# Mutating a minibinder against an NADP-dependent oxidoreductase domain

The chemical problem at this site was to cover nonpolar side chains and satisfy the backbone hydrogen bonds of a strand edge while accommodating the charged residues on neighboring helices. The target was an NADP-dependent oxidoreductase domain-containing protein, and the binder had 94 residues. All structures and binding effects here were computed, not measured.

Target sequence: AVEDSLRRLQTDVIDLYQAHRDDQDTPLVDTLKAFDSLIKEGKVRAIGASNYNAKRLQEALDISKTEGLARYETLQPEYNLYDRQEYESGLEQVAVKNGLGVINYYSLASGFLSGKYKKPEDASKSKRGQGIVEKYLNERGKRIVEALEDVAASHDASATQVALAWQIARPSITAPIVSATSLEQINELVKATELELSKQEIEELASASKA

Starting binder: QDDVDARVILAPPRPPPPDDEDSDWYWRQRALVEVENPSGDELDVYFAKAVSVDDPDVSRYEAFAPDEDGELVRLFESDDRDEAFEYLAEFIAQ

Co-folded model of the target and the binder:
Amino acid sequence: AVEDSLRRLQTDVIDLYQAHRDDQDTPLVDTLKAFDSLIKEGKVRAIGASNYNAKRLQEALDISKTEGLARYETLQPEYNLYDRQEYESGLEQVAVKNGLGVINYYSLASGFLSGKYKKPEDASKSKRGQGIVEKYLNERGKRIVEALEDVAASHDASATQVALAWQIARPSITAPIVSATSLEQINELVKATELELSKQEIEELASASKA
Amino acid sequence: QDDVDARVILAPPRPPPPDDEDSDWYWRQRALVEVENPSGDELDVYFAKAVSVDDPDVSRYEAFAPDEDGELVRLFESDDRDEAFEYLAEFIAQ
């Protein structure tokens, strides 16, 4: 029982997180041949793609098939309620069609989606706060955070937890990645896996995030 | 204190497995915490909510970490959610 539980835990999540950032200066076939060698040598179990656009990702998958090479098994895109366009406009379709695992990063838009940054003065709350405020503290960002906080109130949860639950609920998303700098934040994030949003709540958040 | 540097990887809820697993439990929610603890050690902690195959209202929490050989070892288990999160925090803080 324990052995079966540990094996299933490993195969469902953890083996998917190895990533390779696209290097446009190297031909894709050469990159894939190098990774294929690592897999055949037993040094790596699986490879994943990061910073690929949809066309480039599909090309890499086609090359692996044509050349008989190991293919990317995961995609690590930037994805959250604010930063939706790049993933949804093409990458998602490639990932779903080809059965890729999706392990997205910047899940909280550098922390903006926690509701921590509501006015320009809040830029002082972190070293990166000025950039966060400049990018996200606008009419759209405020609308998204308000929607997150409204849904959070009905669940006795945090805006952070709602933002993550929204991503977790998307069928194409395998596992969001989130940074934490305190034990309290770690517990808050882990608890997000227990939050179940209604279909209406998911739709309201998606609607609030429209450009 | 508050001096951790962590990544948390959050898995979505899983339905019961479709095949004939012999386990009385299955993992519904899972998280991987990759953390540098206050002592400077790098730790990987796998934290999971397991649900009874026979009764979805019965659950327990378990945590695992790799040993020196990379084999996962159970760190703690608890039927009490608040206790489980206390244990997780205590383990990471050491």
């Amino acid at each position: 029982a324990v052995e079966d539980s540990l094996r299933r835990l490993q195969t469902d999540v953890i083996d998917l997180y190895q990533a390779h950032r696209d290097d446009q200066d190297t031909p894709l076939v050469d990159t894939l041949k190098a990774f294929d060698s690592l897999i055949k040598e037993g040094k790596v179990r699986a490879i994943g793609a990061s910073n690929y656009n949809a066309k480039r990702l599909q090309e890499a998958l086609d090359i692996s098939k044509t050349e008989g090479l190991a293919r990317y098994e995961t995609l690590q895109p930037e994805y959250n309620l604010y930063d939706r366009q790049e993933y949804e406009s093409g990458l998602e379709q490639v990932a779903v069609k080809n059965g890729l695992g999706v392990i997205n990063y910047y899940s909280l838009a550098s922390g903006f989606l926690s509701g921590k940054y509501k006015k320009p003065e809040d830029a002082s709350k972190s070293k990166r706060g000025q950039g966060i405020v400049e990018k996200y503290l606008n009419e759209r960002g405020k609308r998204i955070v308000e929607a997150l906080e409204d849904v959070a109130a009905s669940h006795d949860a945090s805006a952070t937890q709602v933002a993550l639950a929204w991503q977790i609920a998307r069928p194409s998303i395998t596992a969001p990645i989130v940074s934490a700098t305190s034990l309290e934040q770690i517990n808050e994030l882990v608890k997000a896996t227990e939050l179940e949003l209604s279909k209406q709540e998911i739709e309201e958040l998606a609607s609030a995030s429209k450009a | 204190q508050d001096d951790v540097d962590a990544r948390v990887i959050l898995a979505p809820p899983r339905p019961p497995p479709p095949d004939d697993e012999d386990s009385d439990w299955y993992w519904r929610q899972r998280a991987l915490v990759e953390v540098e603890n206050p002592s400077g050690d790098e730790l990987d902690v796998y934290f999971a909510k397991a649900v009874s195959v026979d009764d979805p209202d019965v659950s327990r929490y378990e945590a695992f970490a790799p040993d020196e050989d990379g084999e996962l070892v159970r760190l703690f288990e608890s039927d009490d959610r608040d206790e489980a999160f206390e244990y997780l925090a205590e383990f990471i803080a050491q």

Each round mutated the best design so far and was compared with it.

## Round 1: F47G

F47, in the binder's third strand, rested against target V190. With glycine there, predicted affinity decreased sharply, and the mutation was dropped. The model could not place the binder reliably. Glycine probably both left V190 uncovered and destabilized the strand.

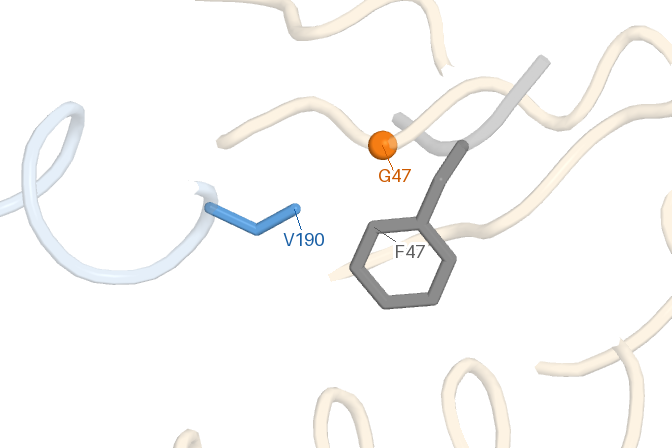
F47G near target V190, with the old side chain in gray, the new in orange and target residues in blue. Here and below, any dashes link polar atoms that lie close in one sampled model; some don't hold up in repeat predictions, and the text doesn't count them.

## Round 2: R7Y+R14H

Binder R7, in the first strand, touched target I177, while loop residue R14 formed a salt bridge with target D12 and lay near the like-charged target R8. The pair was strongly disfavored by the calculation and discarded. No dependable complex emerged. Losing the salt bridge may have mattered, but neither mutation was tried alone.

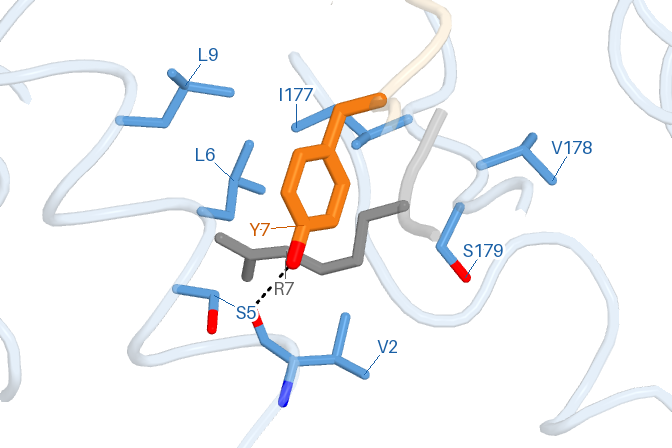
R7Y among target residues including L6, L9 and I177.

## Round 3: V4F

V4, in the binder's N-terminal loop, contacted target T181 and S182. The mutant was a poorer predicted binder, so valine stayed. Phenylalanine also reached target L183 and I186, but binder A6 lost its packing against target A180 and I186. The ring may have gained its contacts by displacing the neighboring strand.

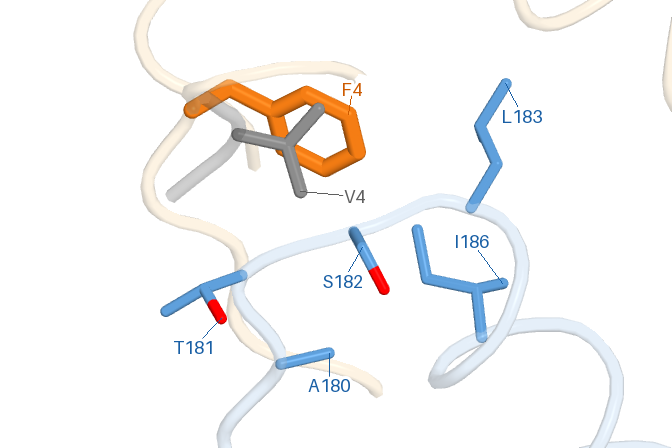
V4F beside target T181, S182, L183 and I186.

## Round 4: Y26D+F85E

Binder Y26, in the second strand, had no consistent target contact, whereas helix residue F85 covered target N187, V190 and K191. Predicted binding was greatly reduced, and neither mutation was kept. The binder's placement became uncertain. Putting a carboxylate against V190 was a plausible cost, though aspartate could also have weakened the sheet.

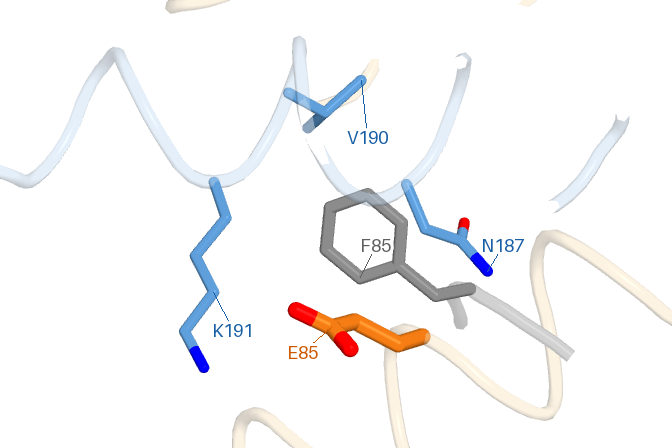
F85E facing target N187, V190 and K191.

## Round 5: W27S

W27, in the binder's second strand, lay against target S5 and L9 and hydrogen-bonded to the S5 backbone. By the model, the serine variant was much less likely to bind, and it was set aside. It yielded no trustworthy arrangement, perhaps because serine could replace neither the indole's broad surface nor its reach as a donor.

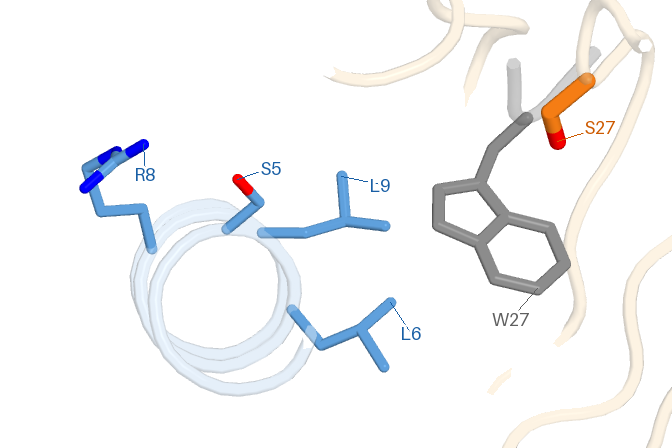
W27S near target S5, L6, R8 and L9.

## Round 6: D3I+A6F

Binder loop residue D3 only grazed target T181. A6, in the first strand, paired its backbone with target A180 and nestled against A180 and I186. Predicted affinity fell steeply, and both mutations were abandoned. The model settled on no clear complex. Phenylalanine may have been too large for the strand pairing, although D3I could have contributed.

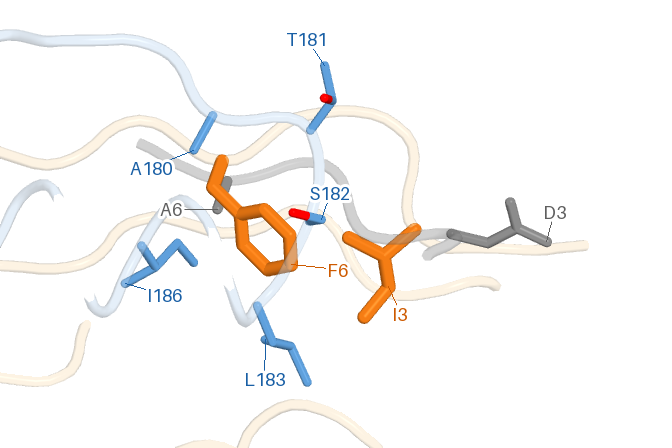
A6F and D3I beside target A180 through L183 and I186.

## Round 7: F85I

This round changed only F85, the binder helix residue covering target N187, V190 and K191. The calculation disfavored isoleucine, so phenylalanine remained. I85 touched only N187, and binder A31 also lost target V190. Being hydrophobic was apparently insufficient; the ring's reach seemed to matter, which also fit round 4.

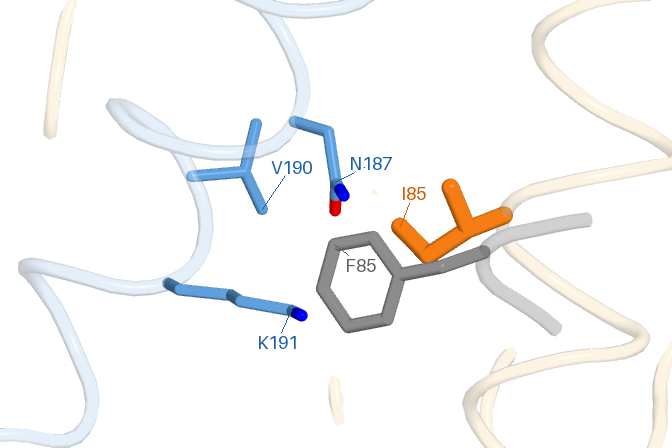
F85I facing target N187, V190 and K191.

## Round 8: D3W+R14Y

In the binder's loops, D3 brushed target T181, and R14 bridged to target D12 near target R8. The double mutant was a far poorer predicted binder and was rejected. W3 spread over target T181, S182, L183 and I186, while binder V4 lost T181 and S182, and Y14 made no lasting contact. Either displacing V4 or losing the salt bridge could have been responsible.

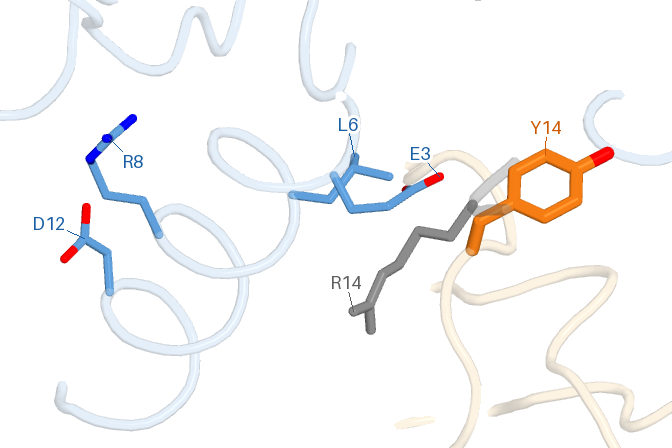
R14Y near target E3, L6, R8 and D12.

## Round 9: L32Q+F64Y

Binder L32, in the second strand, touched target I14, and F64, in the fourth, touched target L6. Predicted binding was greatly improved, and this became the best design so far.

Neither new side chain held a consistent target contact, but the binder shifted. Its helix gained a hydrogen bond from R81 to target N187, plus packing of F85 against target I186 and A89 against target L183. Binder I9 and P12 lost their contacts, and R14 moved away from the like-charged target R8. The more polar pair may have let the binder settle more closely onto the target helix, but neither mutation could be credited separately.

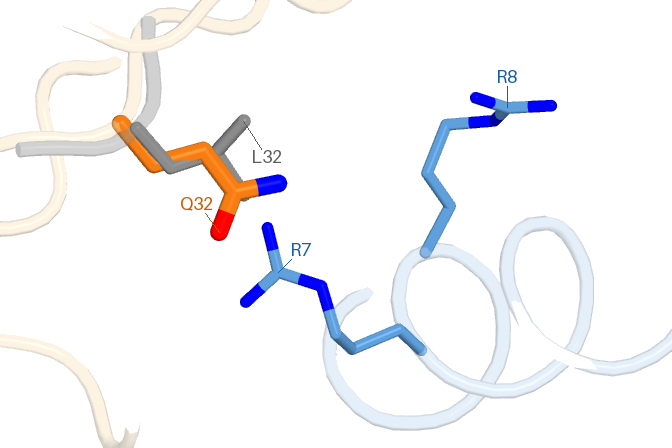
L32Q near target R7 and R8, with the old binder superimposed on the new pose.

## Round 10: Q29S

Q29, in the binder's second strand, contacted target T193 and E194. Predicted affinity increased with serine, which was carried forward alongside L32Q+F64Y. S29 touched the same two residues, and the binder shifted again. A shorter polar side chain may have fitted more comfortably, though the contacts alone did not explain the gain.

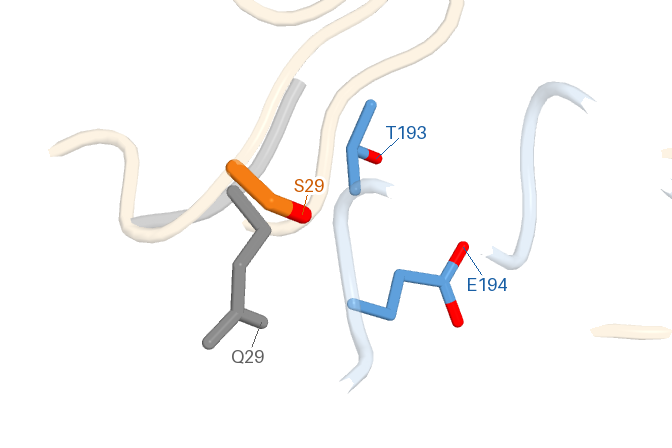
Q29S beside target T193 and E194.

## Round 11: R81W

Binder helix residue R81 formed a salt bridge with target E194 and a hydrogen bond with target N187, while lying against the like-charged target K191. Tryptophan was heavily disfavored by the calculation and was not retained. W81 still hydrogen-bonded to N187 and touched target V190 and K191, but the binder moved and its L10 lost packing against target P176. Binder K49 picked up a salt bridge to E194, apparently without making up for the arginine.

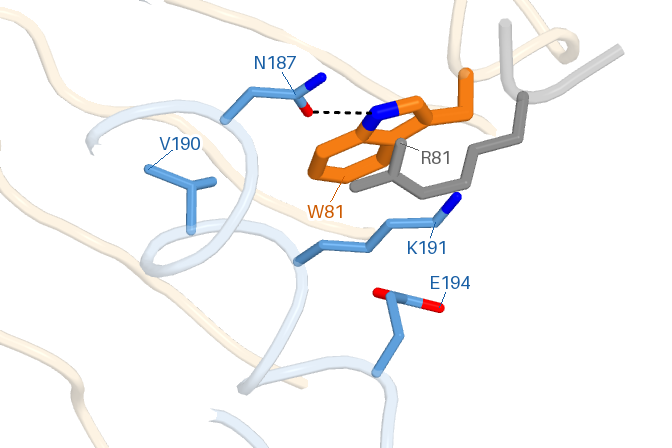
R81W among target N187, V190, K191 and E194.

## Round 12: E68A

E68 sat in a binder loop without any regular target contact. Predicted binding was essentially unchanged, so glutamate stayed. Alanine made no steady contact either, as expected away from the interface, and a new contact between binder D2 and target L183 brought no evident benefit.

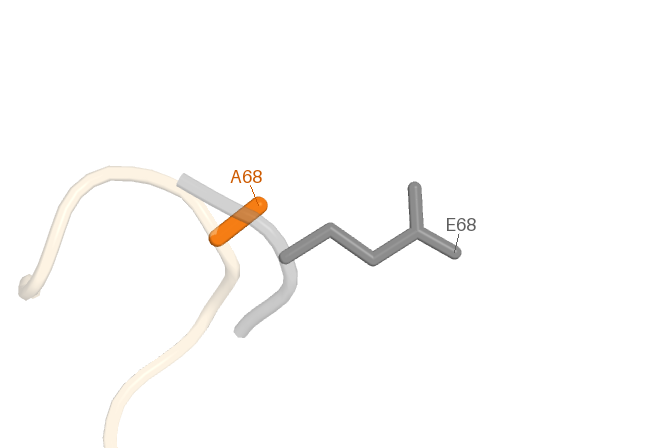
E68A, with no target residue close enough to be drawn.

## Round 13: D3E+R81W

Binder loop residue D3 skimmed target T181, and helix residue R81 linked target N187 and E194. The pair was less likely to bind, by the model, and was dropped. E3 of the binder still only skimmed T181. As in round 11, W81 lacked the salt bridge and binder L10 lost packing against target P176. The penalty was milder than for R81W alone, for reasons the contacts left unclear.

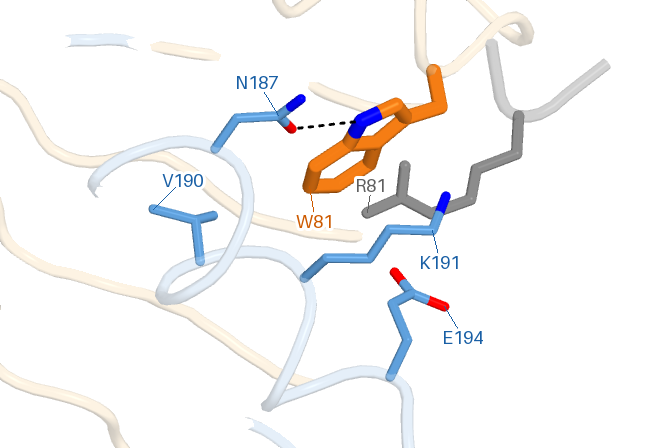
R81W with target N187, V190, K191 and E194.

## Round 14: A11K+F47E

Binder loop residue A11 lightly touched target I168, T174, A175 and T193, while strand residue F47 covered target V190. Predicted affinity decreased greatly, and the pair was discarded. K11 leaned on I168, E47 lay near the like-charged target E194, and the shifted binder lost its R81 salt bridge. Repulsion and an uncovered V190 were plausible causes, consistent with round 1, but A11K may have shared the blame.

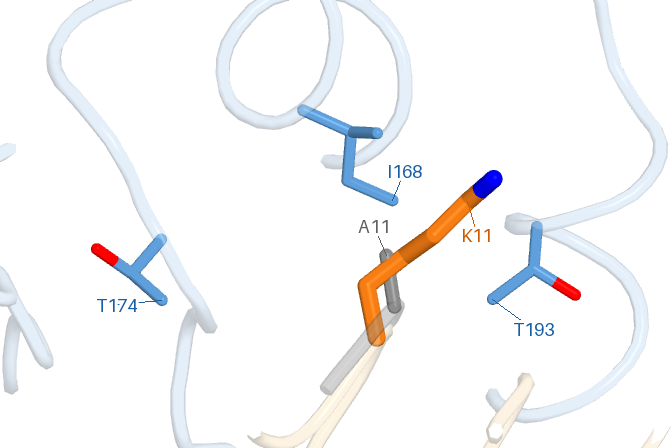
A11K near target I168, T174 and T193.

## Round 15: E34Y

E34, in the binder's second strand, made only glancing contact with target I14. The tyrosine variant was about equally likely to bind, by the model, and was not adopted. Y34 settled against I14, and binder L10 gained target L189. Extra packing at this edge seemed to count for little.

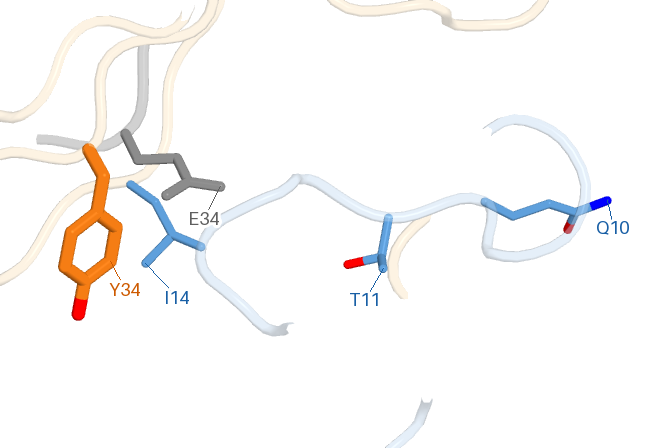
E34Y near target Q10, T11 and I14.

## Round 16: R14K+S29L

Binder loop residue R14 by now formed a salt bridge with target E3, and strand residue S29 touched target T193 and E194. Predicted binding was reduced, so both residues stayed. K14 had no stable partner despite keeping the charge, and L29 met target V13 instead as the binder shifted. Binder L10 lost packing against target I168 and P176. Either the lost bridge or leucine's bulk could have explained the decline.

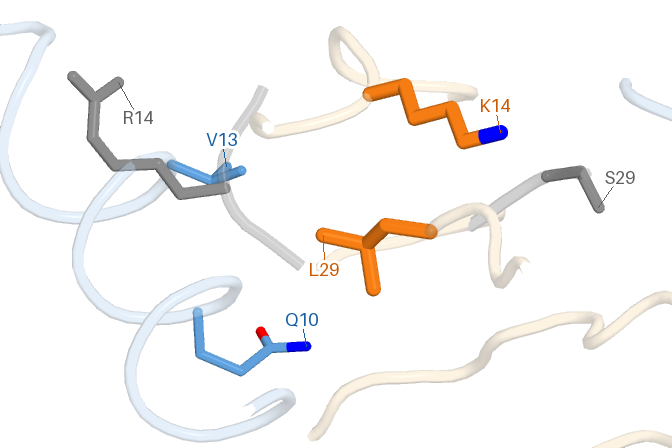
S29L and R14K with target Q10 and V13, the old binder superimposed on the new pose.

## The resulting design and what the target favored

The best design overall carried Q29S+L32Q+F64Y. It was a far better predicted binder than the start, with a confidently modelled interface.

Final binder: QDDVDARVILAPPRPPPPDDEDSDWYWRSRAQVEVENPSGDELDVYFAKAVSVDDPDVSRYEAYAPDEDGELVRLFESDDRDEAFEYLAEFIAQ

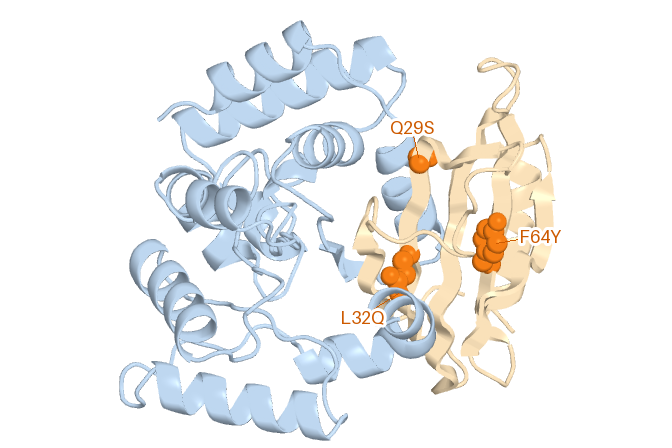
The final complex, with the target pale blue, the binder pale orange and side chains that differ from the start as orange spheres.

The predictions favored a strand laid along the target's strand edge, with binder V4, A6, V8 and L10 making backbone hydrogen bonds to target T181, A180, V178 and P176, respectively. Compact side chains appeared to suit positions 4 and 6, while binder V8 and L10 covered nonpolar residues including target I186, L189, L164 and I168.

Against the target helix, the calculation favored phenylalanine at binder position 47, over target V190, and at 85, over target I186 and N187. It preferred arginine at 81, reaching target N187 and E194, and a small polar serine at 29. The more polar Q32 and Y64 were favored as a pair, with Q32 ultimately hydrogen-bonding to target Q10. Binder W27 mattered in the starting arrangement but was not among the final contacts, and R14 was only ever replaced alongside other mutations.

The predictions argued against shrinking either phenylalanine, and probably against making those positions acidic or crowding the binder's N-terminus with aromatic rings. Added contacts did not help when they came at the expense of the existing strand packing or the R81 salt bridge.